# Fitting an antibody to a greasy helix face and its basic loop

The target is a CoA-binding protein from Flavobacteriaceae, possibly shown as a single domain. The site chosen for the antibody sets two chemical problems side by side: a nonpolar patch on helices, which favors close burial, and a neighboring loop rich in polar and basic groups, which needs partners of its own. A binder has to satisfy both at once.

Every structure and every outcome here was computed; the outcomes reflect predicted interface quality, with no experiment behind them.

Target sequence: MCKTLVFGASLKSNRYSNLAVNRLVENGFETQAFGIKPGTISTIKVTENLGEIANIDIVTLYMRSELQKKYYKEIVGLQPQTVIFNPGTENVEFYDILRENNIEVLVACTLVLLSTRQYGCK

Starting VH and VL: VH: QVQLQESGPGLVKPSETLSLTCTVSGGSNSISMYSDTWIRQSPGKGLEWIGHIILSVITFYNPSLKSRLTISIDTSKTQFSLKLSSVTAADTAIYYCVRSFEGSYETIWGQGTMVTVSS VL: DIQMTQSPSSLSASVGDRVTITCQASQDNDDSYNWYQQKPGKAPKLLIYDTDNLQTGVPSRFSGSGSGTDFTFTISSLQPEDIATYFCQHAHVKAQAFGGGTKVEIK

This is the structural model for those sequences.
Amino acid sequence: MCKTLVFGASLKSNRYSNLAVNRLVENGFETQAFGIKPGTISTIKVTENLGEIANIDIVTLYMRSELQKKYYKEIVGLQPQTVIFNPGTENVEFYDILRENNIEVLVACTLVLLSTRQYGCK
Amino acid sequence: QVQLQESGPGLVKPSETLSLTCTVSGGSNSISMYSDTWIRQSPGKGLEWIGHIILSVITFYNPSLKSRLTISIDTSKTQFSLKLSSVTAADTAIYYCVRSFEGSYETIWGQGTMVTVSS
Amino acid sequence: DIQMTQSPSSLSASVGDRVTITCQASQDNDDSYNWYQQKPGKAPKLLIYDTDNLQTGVPSRFSGSGSGTDFTFTISSLQPEDIATYFCQHAHVKAQAFGGGTKVEIK
């Protein structure tokens, strides 16, 4: 229903992107994860191959703006409803690109949205 | 330059509540993902994680202390606090507040404050 | 919850010696393990993060390695200023655990 891609997922248990994958699953959201190191978080496979990812409603970003530049086309190509920019990932250039492609920009913390039951699709 | 300073009473009587405050200076209200942590150190138990707050919202407590423990944050005063109820001599320790930035790449410790639980 | 078993509890070595300290985790969790140095009267100082990454400003004689449940901290050539107690730490977003410490002294 409301499928989330955690973009920049880390296998390290001390990273907030790792916790985000776990919390999305715990809250019943269908979840996929993309990162530079393949592995597993809880029951979710972290893929390094964006070609394996489709039908995404929300992309939640856990990477700095410099690294985001490599993926502008790929993220727009996924045609999500929304891209969430977590703290430390803010990128005005990418906001403009997303809005030009009719993708909602949400500057917010995914973990806070989940904790306050504000996370979800329209 | 973020700096942390613990404050509170150095002597607490058994069965009372230990209350400490960590004041954060030079920090920002928004910018990076971080956690605010209490850690204590005693001769009998070494370093012990007490608990922490992630993103000013999400708390995690050491299960051995959870029933007596409250950690809270006052973002308007850039402070976070520790309350530990029903203390005994086993709670005598140096208490540190710590701010960590995601992935533990930068970790800032307070100087520590000695708390003695004694009649 | 995870427990960290650190050994030895103390050691004495000569300047220039290679020093090795080990930590064993009670469970095979992710590789979020750190090493701290603590000198008397001071707060712990982070030396190694995420198993094998040297913190900024830390001399290259310090190193870390390990995987699974077994982790090692090494001082390749002990210096007089390395007299301290060393701690390993498991750092999980939901919890932390410390080893019991290793007091390092010069003969």

Numbering runs sequentially along each chain, not by an antibody scheme. In the starting model, VH covered most of the nonpolar patch. VH Met33, Ile54 and Leu55 lay against target Tyr16, and VH Ile58 touched target Leu111. VL took the loop, with VL Asp50 forming a salt bridge to target Lys12 and VL Val93 pairing backbone to backbone with target Ser13.

## CDR-H2 and the facing light-chain loops

Judged against the working design, glycine in place of VH Val57 with asparagine in place of VL Asp31 was predicted to confer diminished binding to the target. The valine had only grazed target Val112 and the aspartate target Lys12; neither replacement kept a steady contact. VH Leu55 also lost its packing on target Tyr16 and Leu111. Glycine has no side chain to bury, which probably contributed, but the pair was not separated. The working design stayed as it was.

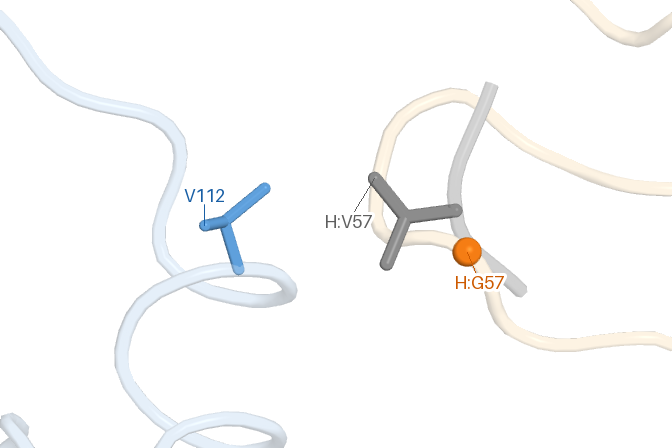
Close-up of glycine in place of VH Val57 near target Val112, with the old side chain gray, the new one orange and the target blue. Only one of the repeated predictions is pictured each time, with dashes for its possible hydrogen bonds; the discussion ignores those that don't recur across predictions.

Threonine in place of VL Asp50, with alanine in place of VL Val93 — predicted call: no difference. Threonine gave up the salt bridge to target Lys12 but still packed there and hydrogen-bonded to target Asn14. Alanine kept the backbone pairing with target Ser13 and the contact with Leu19, losing those with Asn14 and Tyr16. The retained contacts may have offset the losses. Neither change was carried forward.

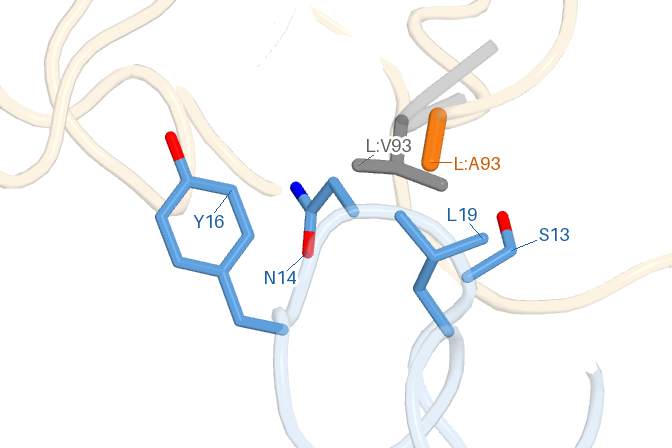
Close-up of alanine in place of VL Val93, with target Ser13, Asn14, Tyr16 and Leu19.

The affinity of the mutant with valine in place of VH Leu55 and valine in place of VL Tyr33 was estimated to be higher than that of the working design. VH Val55 still packed on target Tyr16 and Cys109, and exchanged Leu111 for Val112. VH Ile58 gained a contact with target Arg23. VL position 33 had no steady contact before or after. A smaller nonpolar side chain seems to suit this patch, though the two changes were tested only together. Both were carried forward.

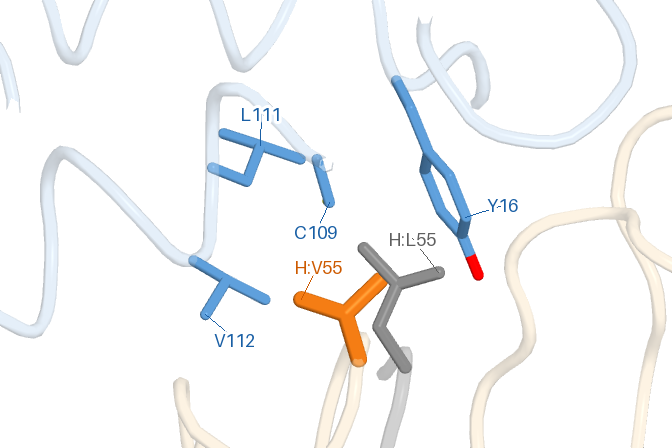
Close-up of valine in place of VH Leu55, with target Tyr16, Cys109, Leu111 and Val112.

## CDR-H1 over the helix start

The complex with the mutant carrying phenylalanine in place of VH Ile31, alanine in place of VH Tyr34 and threonine in place of VH Ser35 was predicted to bind less tightly than the working design. Position 31 lost its backbone pairing with target Gly88, and alanine at 34 hardly met target Tyr16. Threonine kept the backbone hydrogen bond to Tyr16 and added another. VH Met33 no longer packed on target Tyr16 or Tyr62, and VH Glu102 lost its salt bridge to target Arg15. The loss of nonpolar and charged contacts plausibly outweighed the gain at 35. All three changes were dropped.

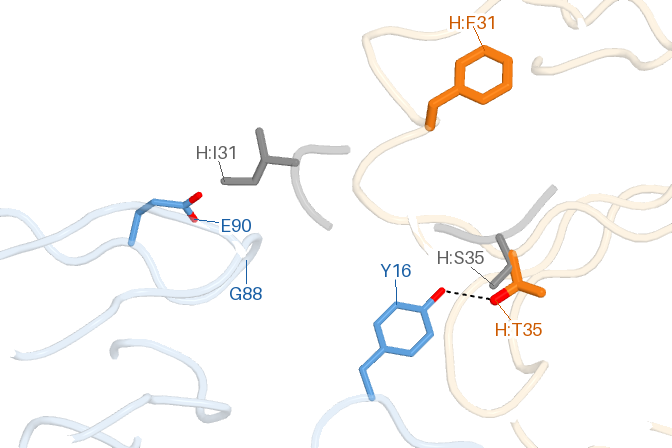
Close-up of threonine in place of VH Ser35 and phenylalanine in place of VH Ile31, with target Tyr16, Gly88 and Glu90.

For the mutant with leucine in place of VH Phe60 and threonine in place of VL Asp30, predicted affinity relative to the working design stayed level. The phenylalanine had only brushed target Arg23, and leucine found nothing steady. The aspartate had packed on target Lys12 and hydrogen-bonded to Ser13; threonine did neither. Losing a charge beside a lysine might be expected to cost something, but no such cost appeared, and the contacts do not say why. The working design was kept.

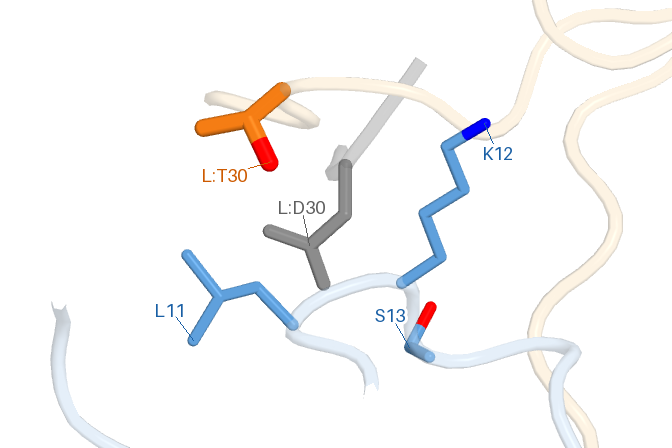
Close-up of threonine in place of VL Asp30, with target Leu11, Lys12 and Ser13.

With alanine in place of VH Tyr34, phenylalanine in place of VH Tyr105 and proline in place of VL Asp31, the predicted affinity of the binder for the target fell. Alanine again lost the steady backbone hydrogen bond to target Tyr16, and the bonds from VH Ile31 to Gly88 and from VH Ser35 to Tyr16 went too. Phenylalanine met target Arg15 as lightly as tyrosine had, while proline lost the slight contact with Lys12. A smaller residue at VH 34 may support this loop less well, but three changes arrived together. None was kept.

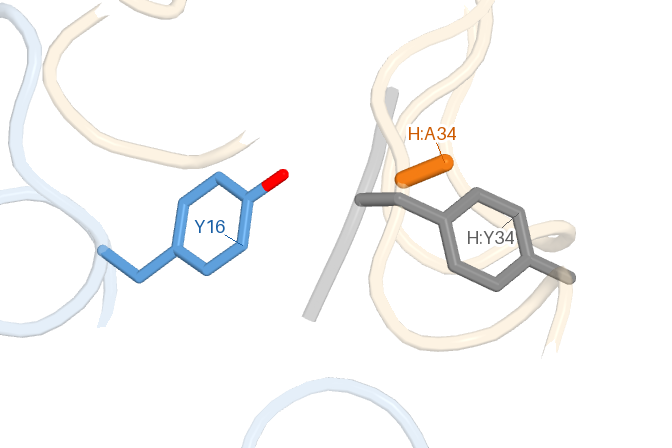
Close-up of alanine in place of VH Tyr34, with target Tyr16.

## The CDR-H2 isoleucines and their surroundings

Judged against the working design, proline in place of VH Ser32 with asparagine in place of VH Ile58 was predicted to confer much diminished binding to the target. The serine had touched target Pro87 only lightly, whereas the isoleucine packed on target Arg23 and Leu111. The mutant's modelled placement was too uncertain for its new contacts to be read. Polar asparagine is a poor replacement for a buried nonpolar side chain, a likely part of the loss. The working design stood.

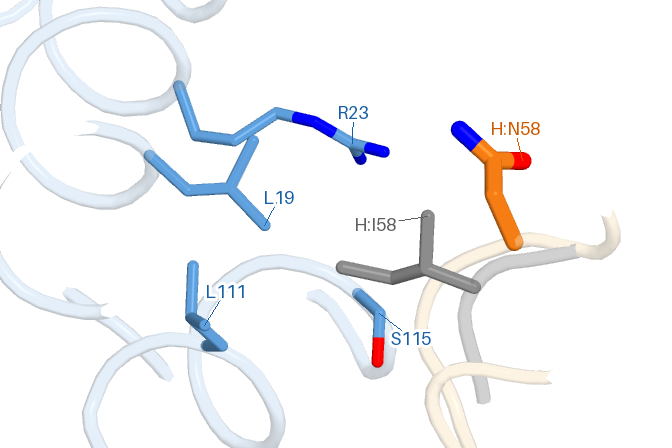
Close-up of asparagine in place of VH Ile58, with target Leu19, Arg23, Leu111 and Ser115.

Tryptophan in place of VH Tyr34, with proline in place of VL Asp50 — predicted call: much worse. Tryptophan retained the backbone hydrogen bond to target Tyr16. Proline lost the aspartate's hydrogen bond to target Asn14 and made only slight contact with Lys12, and VH Ile31 lost its backbone pairing with Gly88. Proline's uncharged side chain cannot replace what aspartate offered, but these few losses do not fully explain so large a drop. Both changes were discarded.

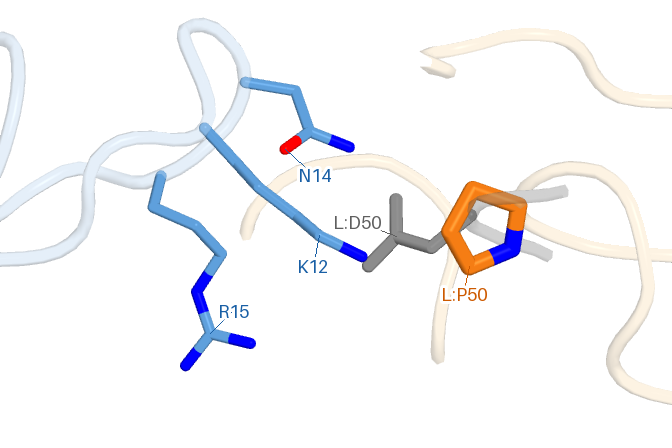
Close-up of proline in place of VL Asp50, with target Lys12, Asn14 and Arg15.

The affinity of the mutant with leucine in place of VH Ile54 and proline in place of VH Ile58 was estimated to be far lower than that of the working design. Ile54 had packed on target Tyr16 and Leu19, and Ile58 on Arg23 and Leu111. The model gave no dependable position for either replacement. Leucine is as greasy as isoleucine, so the smaller, more rigid proline is the likelier source of trouble, though the two were not tested apart. The working design remained.

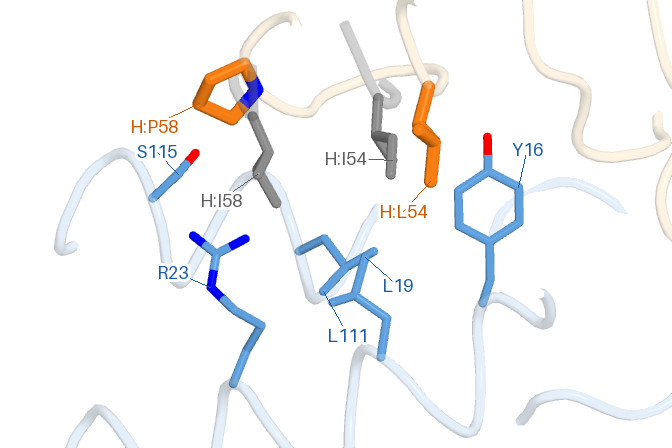
Close-up of leucine in place of VH Ile54 and proline in place of VH Ile58, with target Tyr16, Leu19, Arg23, Leu111 and Ser115.

## CDR-L3 against the target loop

The complex with the mutant carrying glutamine in place of VH Tyr105 and leucine in place of VL Val93 was predicted to bind more tightly than the working design. Leucine kept the backbone pairing with target Ser13 and the packing on Asn14, Tyr16 and Leu19, and added Arg15. Glutamine made no steady contact, where tyrosine had only skimmed Arg15. The larger nonpolar side chain at VL 93 may explain the gain, even though VH Ile31 lost its bond to Gly88 and VH Val55 its contact with Cys109. Both changes were carried forward.

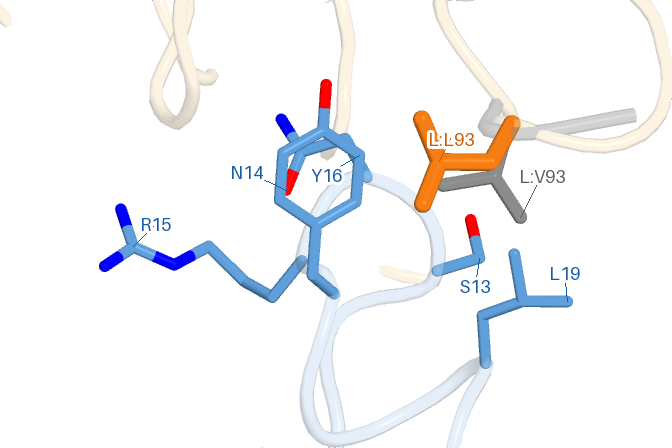
Close-up of leucine in place of VL Val93, with target Ser13, Asn14, Arg15, Tyr16 and Leu19.

For the mutant with arginine in place of VH Ile58, tyrosine in place of VL Ala91 and phenylalanine in place of VL His92, predicted affinity relative to the working design fell sharply. Ile58 had packed on target Arg23 and Leu111, His92 on Ser13, and Ala91 had just reached Asn14. None of the new side chains could be placed reliably. Arginine would bring a positive charge toward target Arg23, a plausible source of repulsion, but the two bulkier VL residues may also have contributed. All three were dropped.

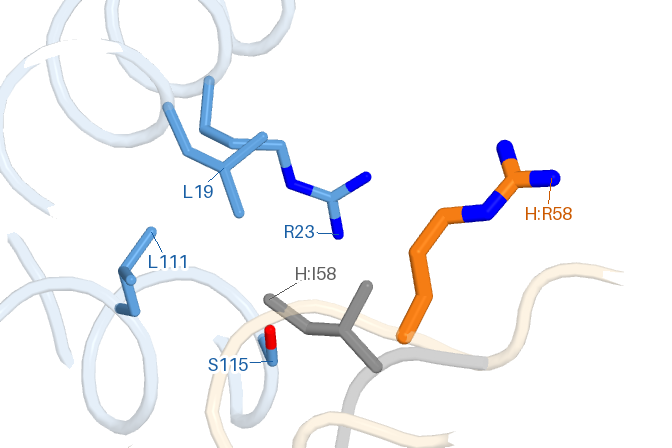
Close-up of arginine in place of VH Ile58, laid onto the earlier design's pose, with target Leu19, Arg23, Leu111 and Ser115.

## CDR-H3 and the light-chain rim

With leucine in place of VH Glu102 and aspartate in place of VL Ser32, the predicted affinity of the binder for the target fell. Leucine packed on target Tyr16 and Pro87 but gave up the glutamate's salt bridge to Arg15 and its hydrogen bond to the backbone of Tyr16. VL Asp32 formed new salt bridges to target Lys12 and Arg15, yet these evidently did not compensate. Losing the acid from VH 102 is a reasonable suspect. The working design was retained.

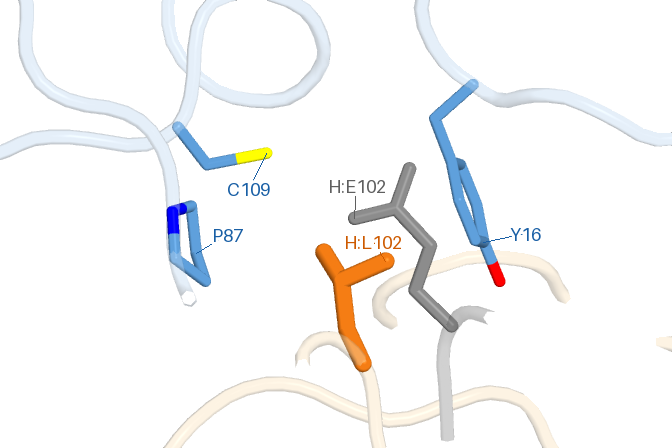
Close-up of leucine in place of VH Glu102, with the old binder laid onto the new pose and target Tyr16, Pro87 and Cys109.

Judged against the working design, lysine in place of VH Ile31 with aspartate in place of VH Glu102 was predicted to confer improved binding to the target. Aspartate preserved the salt bridge to target Arg15, the hydrogen bond to the backbone of Tyr16 and the packing on Tyr16. At position 31 the backbone pairing with Gly88 returned; it does not involve the lysine side chain. VH Met33 also gained target Asn86, and VH Val55 regained Cys109. Keeping the negative charge at 102 fits the basic surroundings, but the share owed to each change is unknown. Both were carried forward.

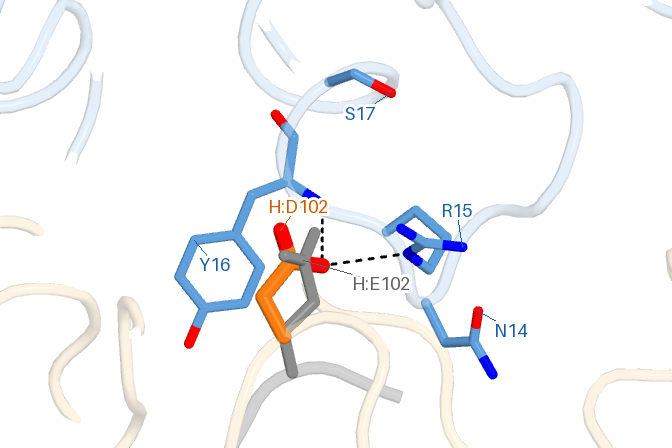
Close-up of aspartate in place of VH Glu102, with target Asn14, Arg15, Tyr16 and Ser17.

Leucine in place of VH Gly103, with valine in place of VL Asp30 and glutamate in place of VL Asp50 — predicted call: better. VH Leu103 packed on target Gly88 and made a backbone hydrogen bond to Arg15. VL Val30 lost the aspartate's contacts with Lys12 and Ser13. VL Glu50 kept its hydrogen bond to Asn14 and exchanged the salt bridge to Lys12 for one to Arg15, which its longer side chain may have helped it reach. VH Gln105 now met Asn14 and Arg15. The three changes were carried forward together, so their contributions cannot be divided.

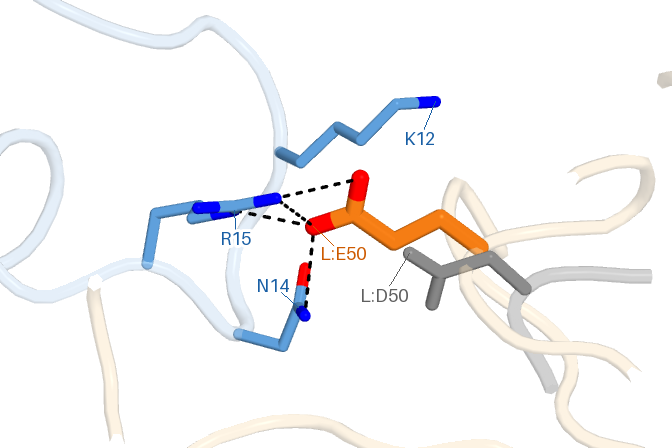
Close-up of glutamate in place of VL Asp50, with target Lys12, Asn14 and Arg15.

## What this target wants from a binder

The last mutant was the overall best, predicted to bind far better than the starting antibody.

Final VH and VL: VH: QVQLQESGPGLVKPSETLSLTCTVSGGSNSKSMYSDTWIRQSPGKGLEWIGHIIVSVITFYNPSLKSRLTISIDTSKTQFSLKLSSVTAADTAIYYCVRSFDLSQETIWGQGTMVTVSS VL: DIQMTQSPSSLSASVGDRVTITCQASQDNVDSVNWYQQKPGKAPKLLIYETDNLQTGVPSRFSGSGSGTDFTFTISSLQPEDIATYFCQHAHLKAQAFGGGTKVEIK

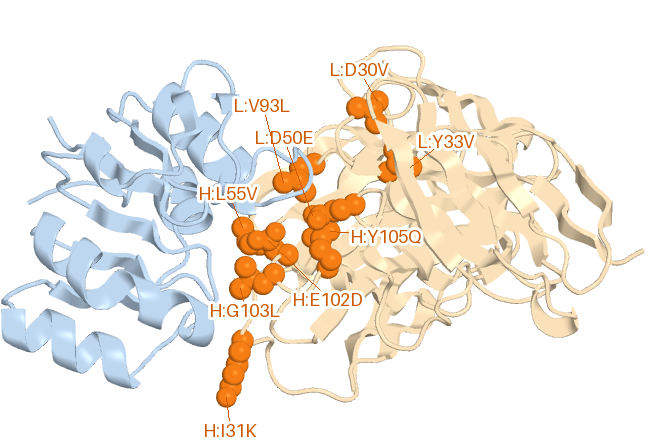
The whole final complex, with the target pale blue, the binder pale orange and the side chains that differ from the start shown as orange spheres.

The predictions favor a nonpolar CDR-H2 over target Tyr16, Leu111 and Val112. Isoleucine at VH 58 looks most worth protecting: asparagine, proline and arginine each appeared in mutants with large predicted losses, though never alone. Valine served well at VH 55, and removing the side chain at VH 57 is best avoided.

Around target Arg15, the predictions favor an acid at VH 102, where aspartate appeared in a better mutant and leucine in a worse one. At VL 50, glutamate accompanied a gain, threonine was tolerated and proline came with a large loss. Charge is not needed everywhere near the loop: VL Asp30 was replaced without a predicted penalty in both mutants that changed it. VL Asp31 merits more caution, since both of its replacements came in worse mutants.

VL 93 favors a nonpolar side chain, with leucine the strongest candidate. In CDR-H1, tyrosine at VH 34 is the safer choice, because alanine and tryptophan both accompanied losses. Backbone pairing from VH 31 to target Gly88 is useful but not essential, as one better mutant lacked it. These lessons come mostly from combined changes, so testing them singly would be the natural next step.